# Mutating a nanobody against a putative restriction endonuclease

The starting design is a nanobody aimed at a putative restriction endonuclease domain-containing protein from Anaerolineae.

Target sequence: MTVEELAKLPPDQSRGELIRGEFSSMSPAGHSHGSIASNILLFVATFVRDHKLGKTYAAETGFILARDPDTVRAPDAAFVRTERLANQPATGFFEGAPDLAVEVISPSETVDEVESKVIDYLEAGTALVWLIYPRTQTVTIYRSLTDIEILTIEGTLDGGKLLPGFSVSLQEIFE

Starting nanobody: EVQLVESGGGVVQPGGSLRLSCVASRIIDRLYAIAWYRQTPGNQRDWLATINLRLYITYADSVKGRFTVSRDNAKNTVYLQMNSLRPEDTALYYCRDDGLDYWGQGTLVTVSS

This is the structural model for those sequences.
């Protein structure tokens, strides 16, 4: 299945991702997942807008990461720097990887599925991947496949060079 | 530490072609995505194109159809082929590893009649 084929499906049959040409449907998220995703998006979007750093995206926004076979991922939150926003099509999925991808991990996701997402983002050029784990109240930060940091509930999520000066406690994320 | 070195800039007449190279130094485990930018005097750097590790390429509308990006992973090198050059393409051209936030020093392209 290609991006073009996915775009032609009826809305009730097109909610999901493409993973190397295979469609993976998405179920509605649980309310805790949705609340946490809303919290992190609020903090990132406010910071990005106040500092004019680019654009943020909510859940179910598709990002084209590869072609032939096609991969489209839909992170729970995303950020793209201003200089990469020009020349996107008026409609459809974002062409290219987000600079920041945020995934709130559900209990039904396997380790292999989560690892596959991280690899897809990083190999497509995503600078920063945040994995938010509600069950353990932890955050895993991927800057590369060999540069990984894990934060616990007492920790502070830092935006690094991508979001300079961004900082939010994990307590605020999970509240 | 990663070093990125651009080369291939020069002076060319309108309608001409140039090929730029972006070579990464010894410290890179892998190049995830390399982007080309350009900067004219008094302006911010403009994004032109990105090529990722999976060979997915995106272009800015201003250069689509005229510029082509390619990569040679064995040489840690990314190329920017510029065709049908115009005076407004005169700029300092940079490559960047967005995942590692490194910039090259730039290579100057001048398009003049």
């Amino acid at each position: 299945m290609t991006v073009e084929e996915l775009a032609k499906l009826p809305p009730d049959q097109s909610r999901g991702e493409l993973i190397r040409g295979e469609f993976s449907s998405m179920s509605p998220a649980g309310h805790s997942h949705g609340s946490i995703a809303s919290n992190i998006l609020l903090f990132v979007a406010t910071f990005v807008r106040d500092h004019k750093l680019g654009k943020t995206y909510a859940a179910e926004t598709g990002f084209i990461l590869a072609r032939d076979p096609d991969t489209v991922r839909a992170p729970d939150a995303a950020f793209v720097r201003t200089e990469r926003l020009a020349n996107q099509p008026a409609t459809g999925f974002f062409e290219g990887a987000p600079d920041l991808a945020v995934e709130v991990i559900s209990p039904s996701e396997t380790v292999d599925e989560v690892e596959s997402k991280v690899i897809d983002y990083l190999e497509a050029g995503t600078a920063l991947v945040w994995l938010i784990y509600p069950r353990t109240q932890t955050v895993t930060i991927y800057r590369s496949l060999t540069d990984i940091e894990i934060l616990t509930i007492e920790g502070t999520l830092d935006g690094g060079k991508l979001l300079p000066g961004f900082s939010v406690s994990l307590q605020e994320i999970f509240e | 530490e990663v070093q990125l070195v651009e080369s291939g800039g020069g002076v060319v007449q309108p309608g001409g072609s140039l090929r730029l190279s972006c070579v990464a130094s010894r410290i890179i485990d892998r190049l995830y995505a390399i982007a080309w930018y350009r900067q004219t005097p008094g302006n911010q750097r403009d994004w032109l194109a990105t090529i990722n590790l999976r060979l997915y390429i995106t272009y800015a509308d201003s250069v689509k159809g005229r510029f082509t990006v390619s990569r040679d992973n064995a040489k840690n090198t990314v190329y920017l082929q510029m065709n049908s050059l115009r005076p407004e393409d005169t700029a300092l051209y940079y490559c960047r590893d967005d995942g590692l936030d490194y910039w090259g020093q730039g290579t100057l392209v001048t398009v003049s009649s």

All structures and outcomes here are model predictions, not laboratory measurements. Numbering is sequential along each chain, with no antibody scheme applied.

The nanobody's CDR2 loop lies across a target strand and helix. Its Y56 rests on target I64 through R67, and its R54 forms salt bridges with target D120 and E123. From CDR1, R30 and Y32 also reach that helix. In CDR3, D98 pairs with target R81, and R96 with target E83.

Each round mutates the reference, the best nanobody so far.

## Round 1: L53A/G99N

Q: What happens when a CDR2 leucine shrinks and a CDR3 glycine gains a side chain?

A: Predicted binding is improved, and this becomes the reference. Binder G99 only grazes target A127, whereas asparagine sits against target G125 and hydrogen-bonds to the T126 backbone. Binder A53 keeps leucine's packing and backbone hydrogen bond with target E123. The new loop contacts are a plausible cause, but neither mutation is tested alone.

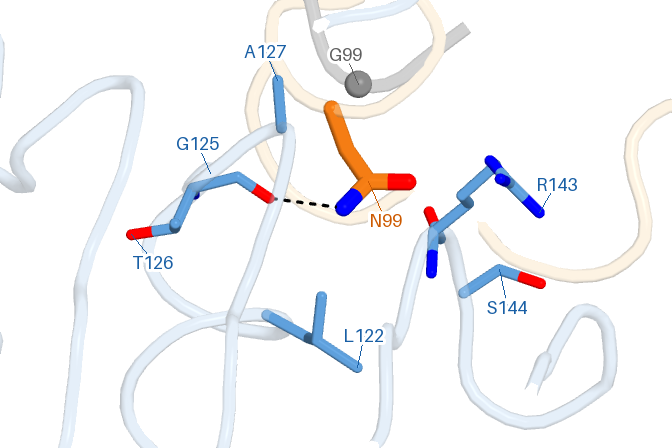
G99N near target G125, T126 and A127, with the old side chain gray, the new one orange and target residues blue. In every panel, a dashed line is a polar contact in that particular model; the discussion ignores those that don't recur across predictions.

## Round 2: N52F/D101Q

Q: How about a ring in CDR2 and one less charge in CDR3?

A: The variant is predicted to bind far worse, and the model cannot place it reliably. In the reference, binder N52 hydrogen-bonds to the target L65 backbone, and binder D101 pairs with target R81. Phenylalanine's ring cannot make that hydrogen bond, nor glutamine a salt bridge. Either could matter.

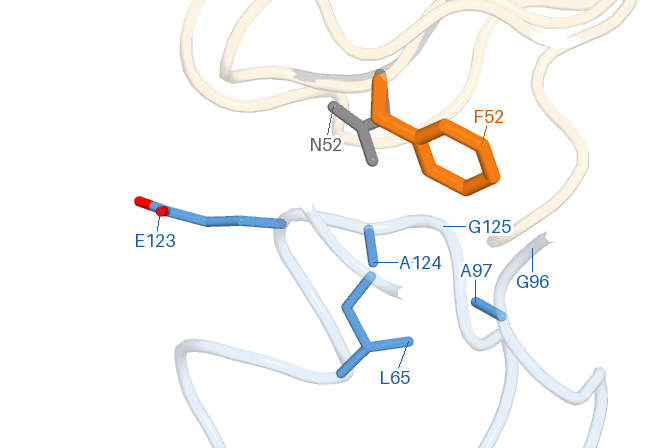
N52F, overlaid on the earlier pose, near target L65, E123 and A124.

## Round 3: Y56W

Q: What does a larger aromatic do in CDR2?

A: The modelled interaction gets weaker. Tryptophan keeps tyrosine's contacts with target I64 through R67 and reaches target E95 and G96, while binder T58 loses E95. The wider ring may crowd its neighbour, so touching more target need not mean fitting better.

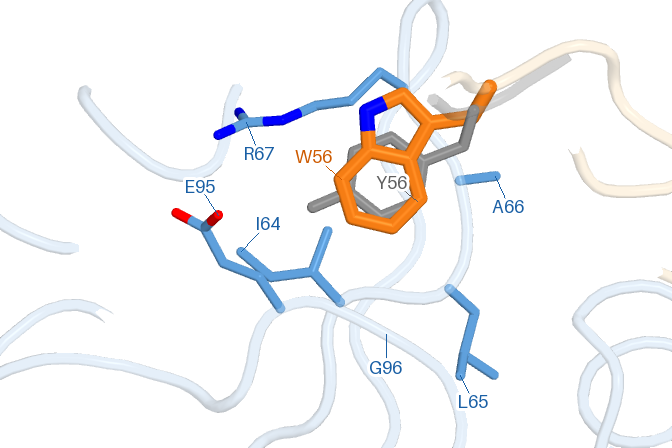
Y56W beside target I64 through R67, E95 and G96.

## Round 4: I34V

Q: Does trimming a carbon from this CDR1 residue matter?

A: Predicted binding is essentially unchanged, so the reference stays. Neither side chain touches the target consistently. Binder T58 and D61 lose contacts with target E95 and N87, at no apparent cost.

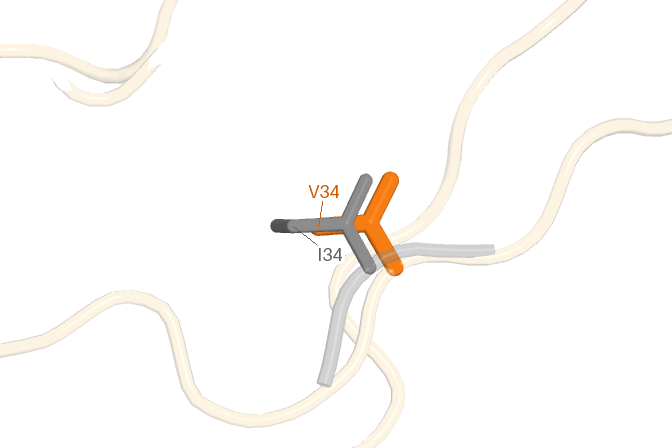
I34V, with no target residue close enough to draw.

## Round 5: Y56T

Q: What if a small polar residue replaces the CDR2 tyrosine?

A: Predicted binding is sharply reduced, and no dependable pose emerges. Threonine has a hydroxyl too, but is probably too short to cover target I64 through R67 as the ring does.

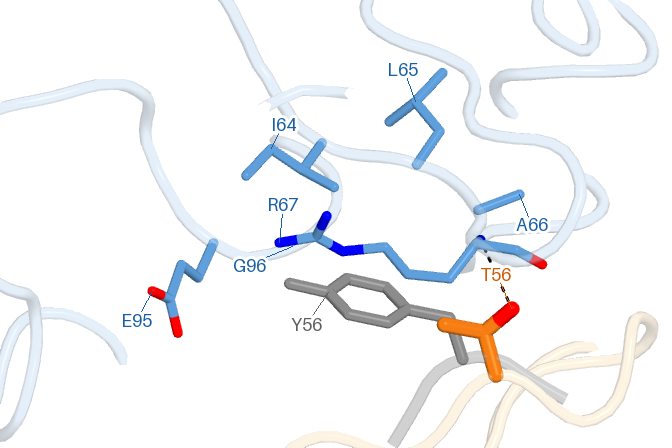
Y56T beside target I64 through R67.

## Round 6: R30Y

Q: What comes of trading a CDR1 arginine for tyrosine?

A: The modelled interaction stays about the same, and R30 is kept. Arginine forms a salt bridge with target E123, while tyrosine finds no lasting contact. That bridge seems dispensable, perhaps because binder R54 also pairs with E123.

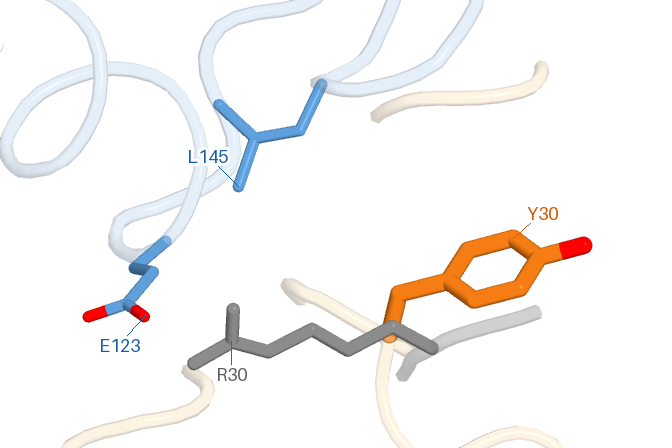
R30Y near target E123 and L145.

## Round 7: Y32W/R54W

Q: How do tryptophans fare in CDR1 and CDR2 together?

A: This pair is predicted to bind worse. Binder W32 keeps tyrosine's packing on target L122 and E123, and trades S144 for L145. Binder W54 lies against target A66, E123 and A124 and hydrogen-bonds to the D120 backbone, but gives up arginine's salt bridges to D120 and E123. Those may outweigh the relief of removing a positive charge near target R20, though W32 could share the blame.

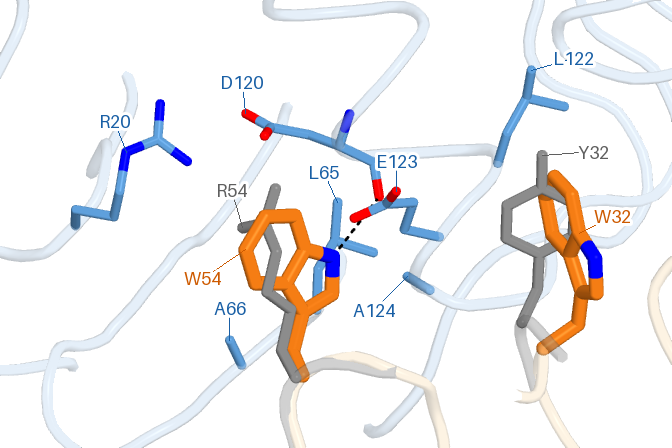
Y32W/R54W near target R20, A66, D120, L122 and E123.

## Round 8: D29I

Q: What if a CDR1 aspartate turns hydrophobic?

A: The modelled interaction gets stronger, making this the new reference. Local contacts do not explain it: aspartate only brushes target T146, and isoleucine has no regular partner.

Elsewhere, framework W47 gains a backbone hydrogen bond with target E83 and contact with R84, and framework A60 meets target N87. Binder Y32 lets go of target L122 and E123, and binder D61 loses its hydrogen bond to N87. The nanobody seems to settle differently.

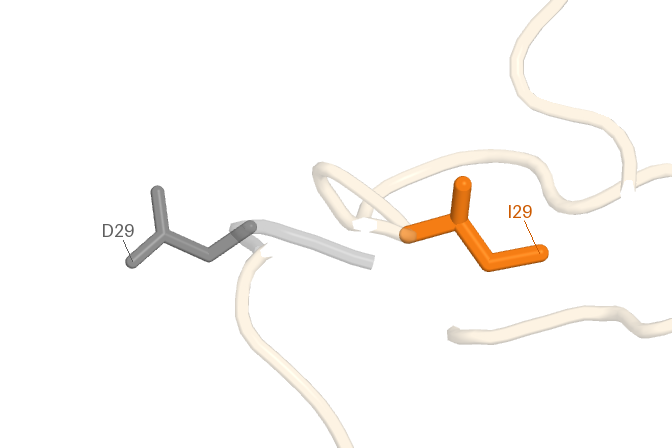
D29I, with the old binder overlaid on the new pose and no target residue close enough to draw.

## Round 9: D101I

Q: What does the same swap do in CDR3?

A: Predicted binding is greatly improved, and the reference now carries I101. Aspartate's salt bridge to target R81 gives way to isoleucine packing against target A127, K161 and L162, plus a backbone hydrogen bond to K161. Alanine, leucine and lysine's carbon chain offer a greasy surface that likely suits isoleucine. Meanwhile, target R81 pairs with binder D98 and hydrogen-bonds to framework Y37.

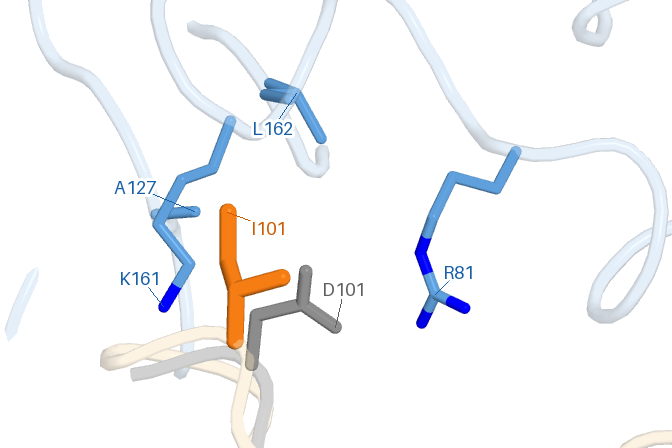
D101I among target R81, A127, K161 and L162.

## Round 10: Y56V

Q: How does a small hydrophobic residue do in place of the CDR2 tyrosine?

A: It is predicted to bind much worse, with no trustworthy placement. Valine is shaped like threonine and presumably also leaves target I64 through R67 poorly covered.

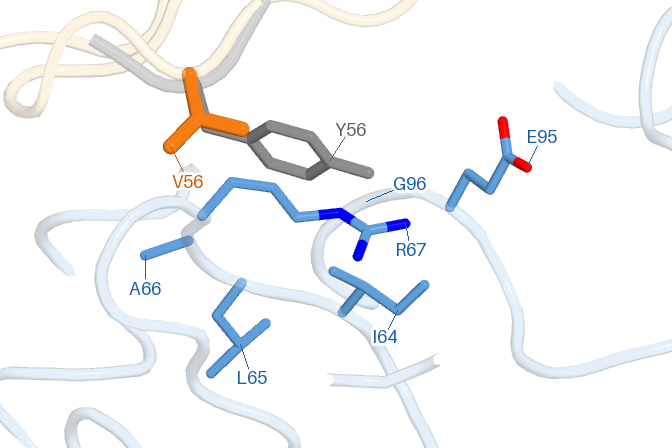
Y56V, overlaid on the earlier pose, beside target I64 through R67.

## Round 11: Y56L

Q: And leucine at the same spot?

A: Predicted binding is reduced, though less than with valine. Leucine touches the same target residues as tyrosine, I64 through R67, so the difference may lie in how closely a flat ring fits them.

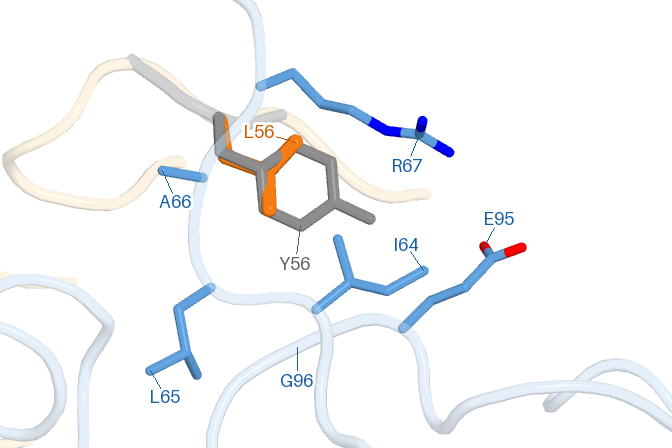
Y56L beside target I64 through R67.

## Round 12: N99Y/I101T

Q: What if CDR3 takes a tyrosine and a threonine?

A: The modelled interaction gets far weaker, and the pose becomes uncertain. In the reference, binder N99 hydrogen-bonds to the backbone of target L122 and T126, and binder I101 covers the patch around target L162. Tyrosine may be too bulky and threonine too polar, but their effects cannot be separated.

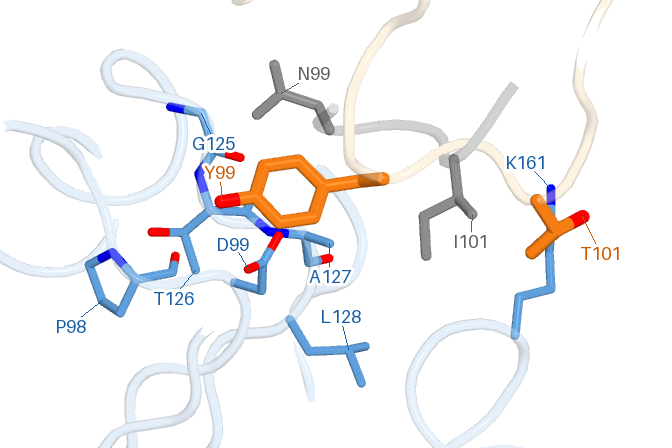
N99Y/I101T, overlaid on the earlier pose, near target G125, T126, A127 and K161.

## Round 13: A53H

Q: What does histidine do at this CDR2 position?

A: Predicted binding is heavily reduced, and the model finds no convincing arrangement. Binder A53 lies against target E123, joined to it backbone to backbone. Leucine also fits here in the starting design, so histidine's rigid, polar ring is a likelier problem than size alone.

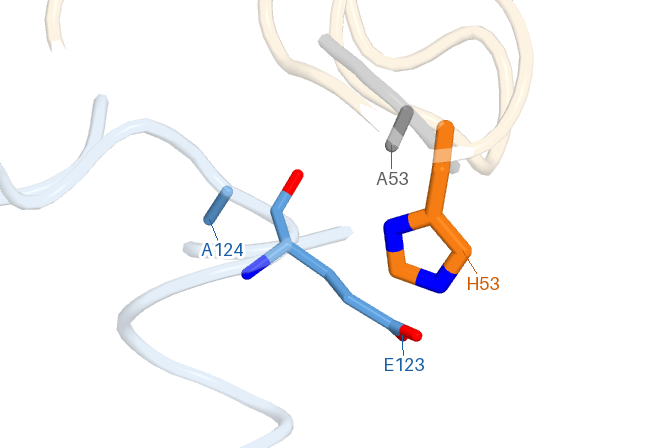
A53H next to target E123 and A124.

## Round 14: D98R/N99D

Q: What follows from rearranging CDR3's charges?

A: The variant is predicted to bind far worse, with its position left in doubt. Arginine replaces binder D98's attraction to target R81 with likely repulsion. Aspartate lacks the amide with which binder N99 can donate hydrogen bonds to the target backbone. Both could contribute.

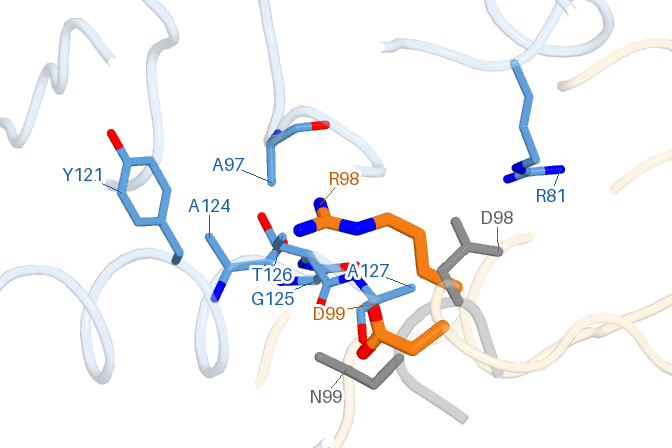
D98R/N99D, overlaid on the earlier pose, near target R81, G125 and T126.

## Round 15: A53S/L100E

Q: How do a CDR2 serine and a CDR3 glutamate fare?

A: The modelled interaction weakens severely, leaving no reliable pose. In the reference, binder A53 and L100 use their backbones to hydrogen-bond with target E123 and K161, respectively. More polar side chains could in principle keep those bonds, so the contacts explain little, and neither mutation can be singled out.

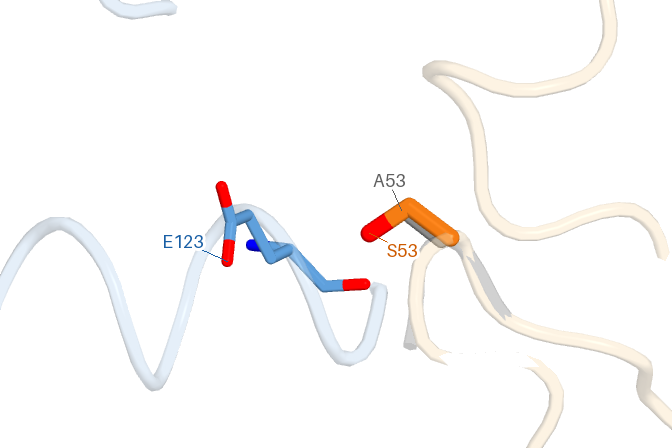
A53S, overlaid on the earlier pose, next to target E123.

## Round 16: D98Q

Q: What if this CDR3 aspartate becomes neutral?

A: Predicted binding is reduced. Glutamine touches target R84 and hydrogen-bonds to the G125 backbone, but the salt bridge to target R81 is gone. Binder Y37 also loses R81, and binder W47 loses target E83 and R84, although binder R96 pairs with E83. The aspartate appears to help organize this region.

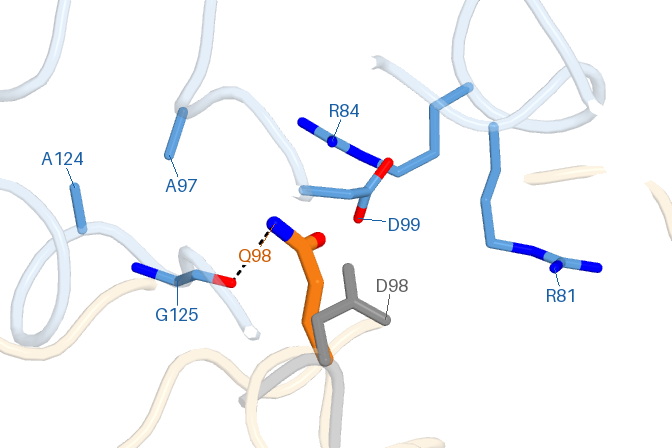
D98Q near target R81, R84 and G125.

## Round 17: Y56R

Q: What about a long, charged residue for the CDR2 tyrosine?

A: Arginine is predicted to bind much worse, and the model cannot settle on a pose. Its flexible chain probably covers target I64 through R67 less well, and its charge may be unwelcome beside R67.

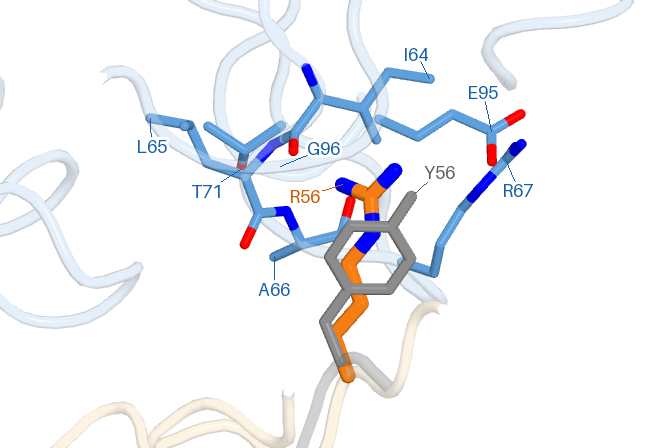
Y56R, overlaid on the earlier pose, near target I64 through R67 and E95.

## The final design: D29I/L53A/G99N/D101I

The round 9 reference is the best overall. It has a confidently modelled interface and is predicted to bind far better than the start.

Final nanobody: EVQLVESGGGVVQPGGSLRLSCVASRIIIRLYAIAWYRQTPGNQRDWLATINARLYITYADSVKGRFTVSRDNAKNTVYLQMNSLRPEDTALYYCRDDNLIYWGQGTLVTVSS

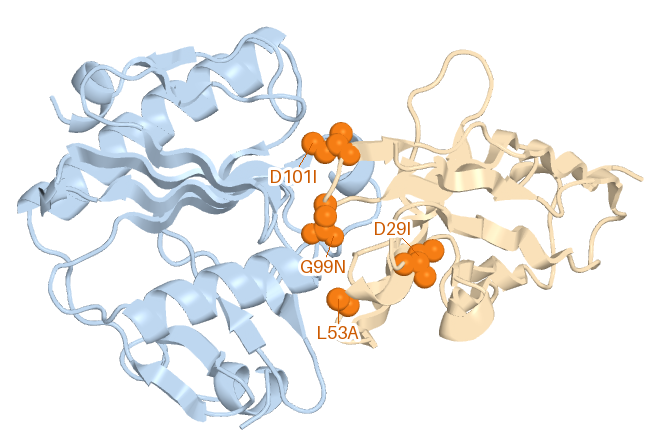
The final complex, with the target pale blue, the binder pale orange and side chains that differ from the start as orange spheres.

## What this target wants

In CDR2, the predictions favor tyrosine at 56, covering target I64 through R67. Every replacement tried lowers predicted binding, especially short or charged ones. They also favor keeping alanine at 53 against target E123. N52 on the target strand and positive R54 facing target D120 and E123 look worth keeping, though each is only changed in a pair.

In CDR3, they favor a negative charge at 98 for target R81 and hydrophobic isoleucine at 101 for target A127, K161 and L162. A small amide at 99 appears to suit the target backbone around T126, again judging from paired mutations.

Framework Y37 and W47 support the interface around target R81 through R84. CDR1 makes no steady final contact, and the changes tried at 30 and 34 are neutral, yet isoleucine is favored at 29.

The predictions argue against histidine at 53, removing the charge at 98, and assuming that a bigger ring or another salt bridge will help.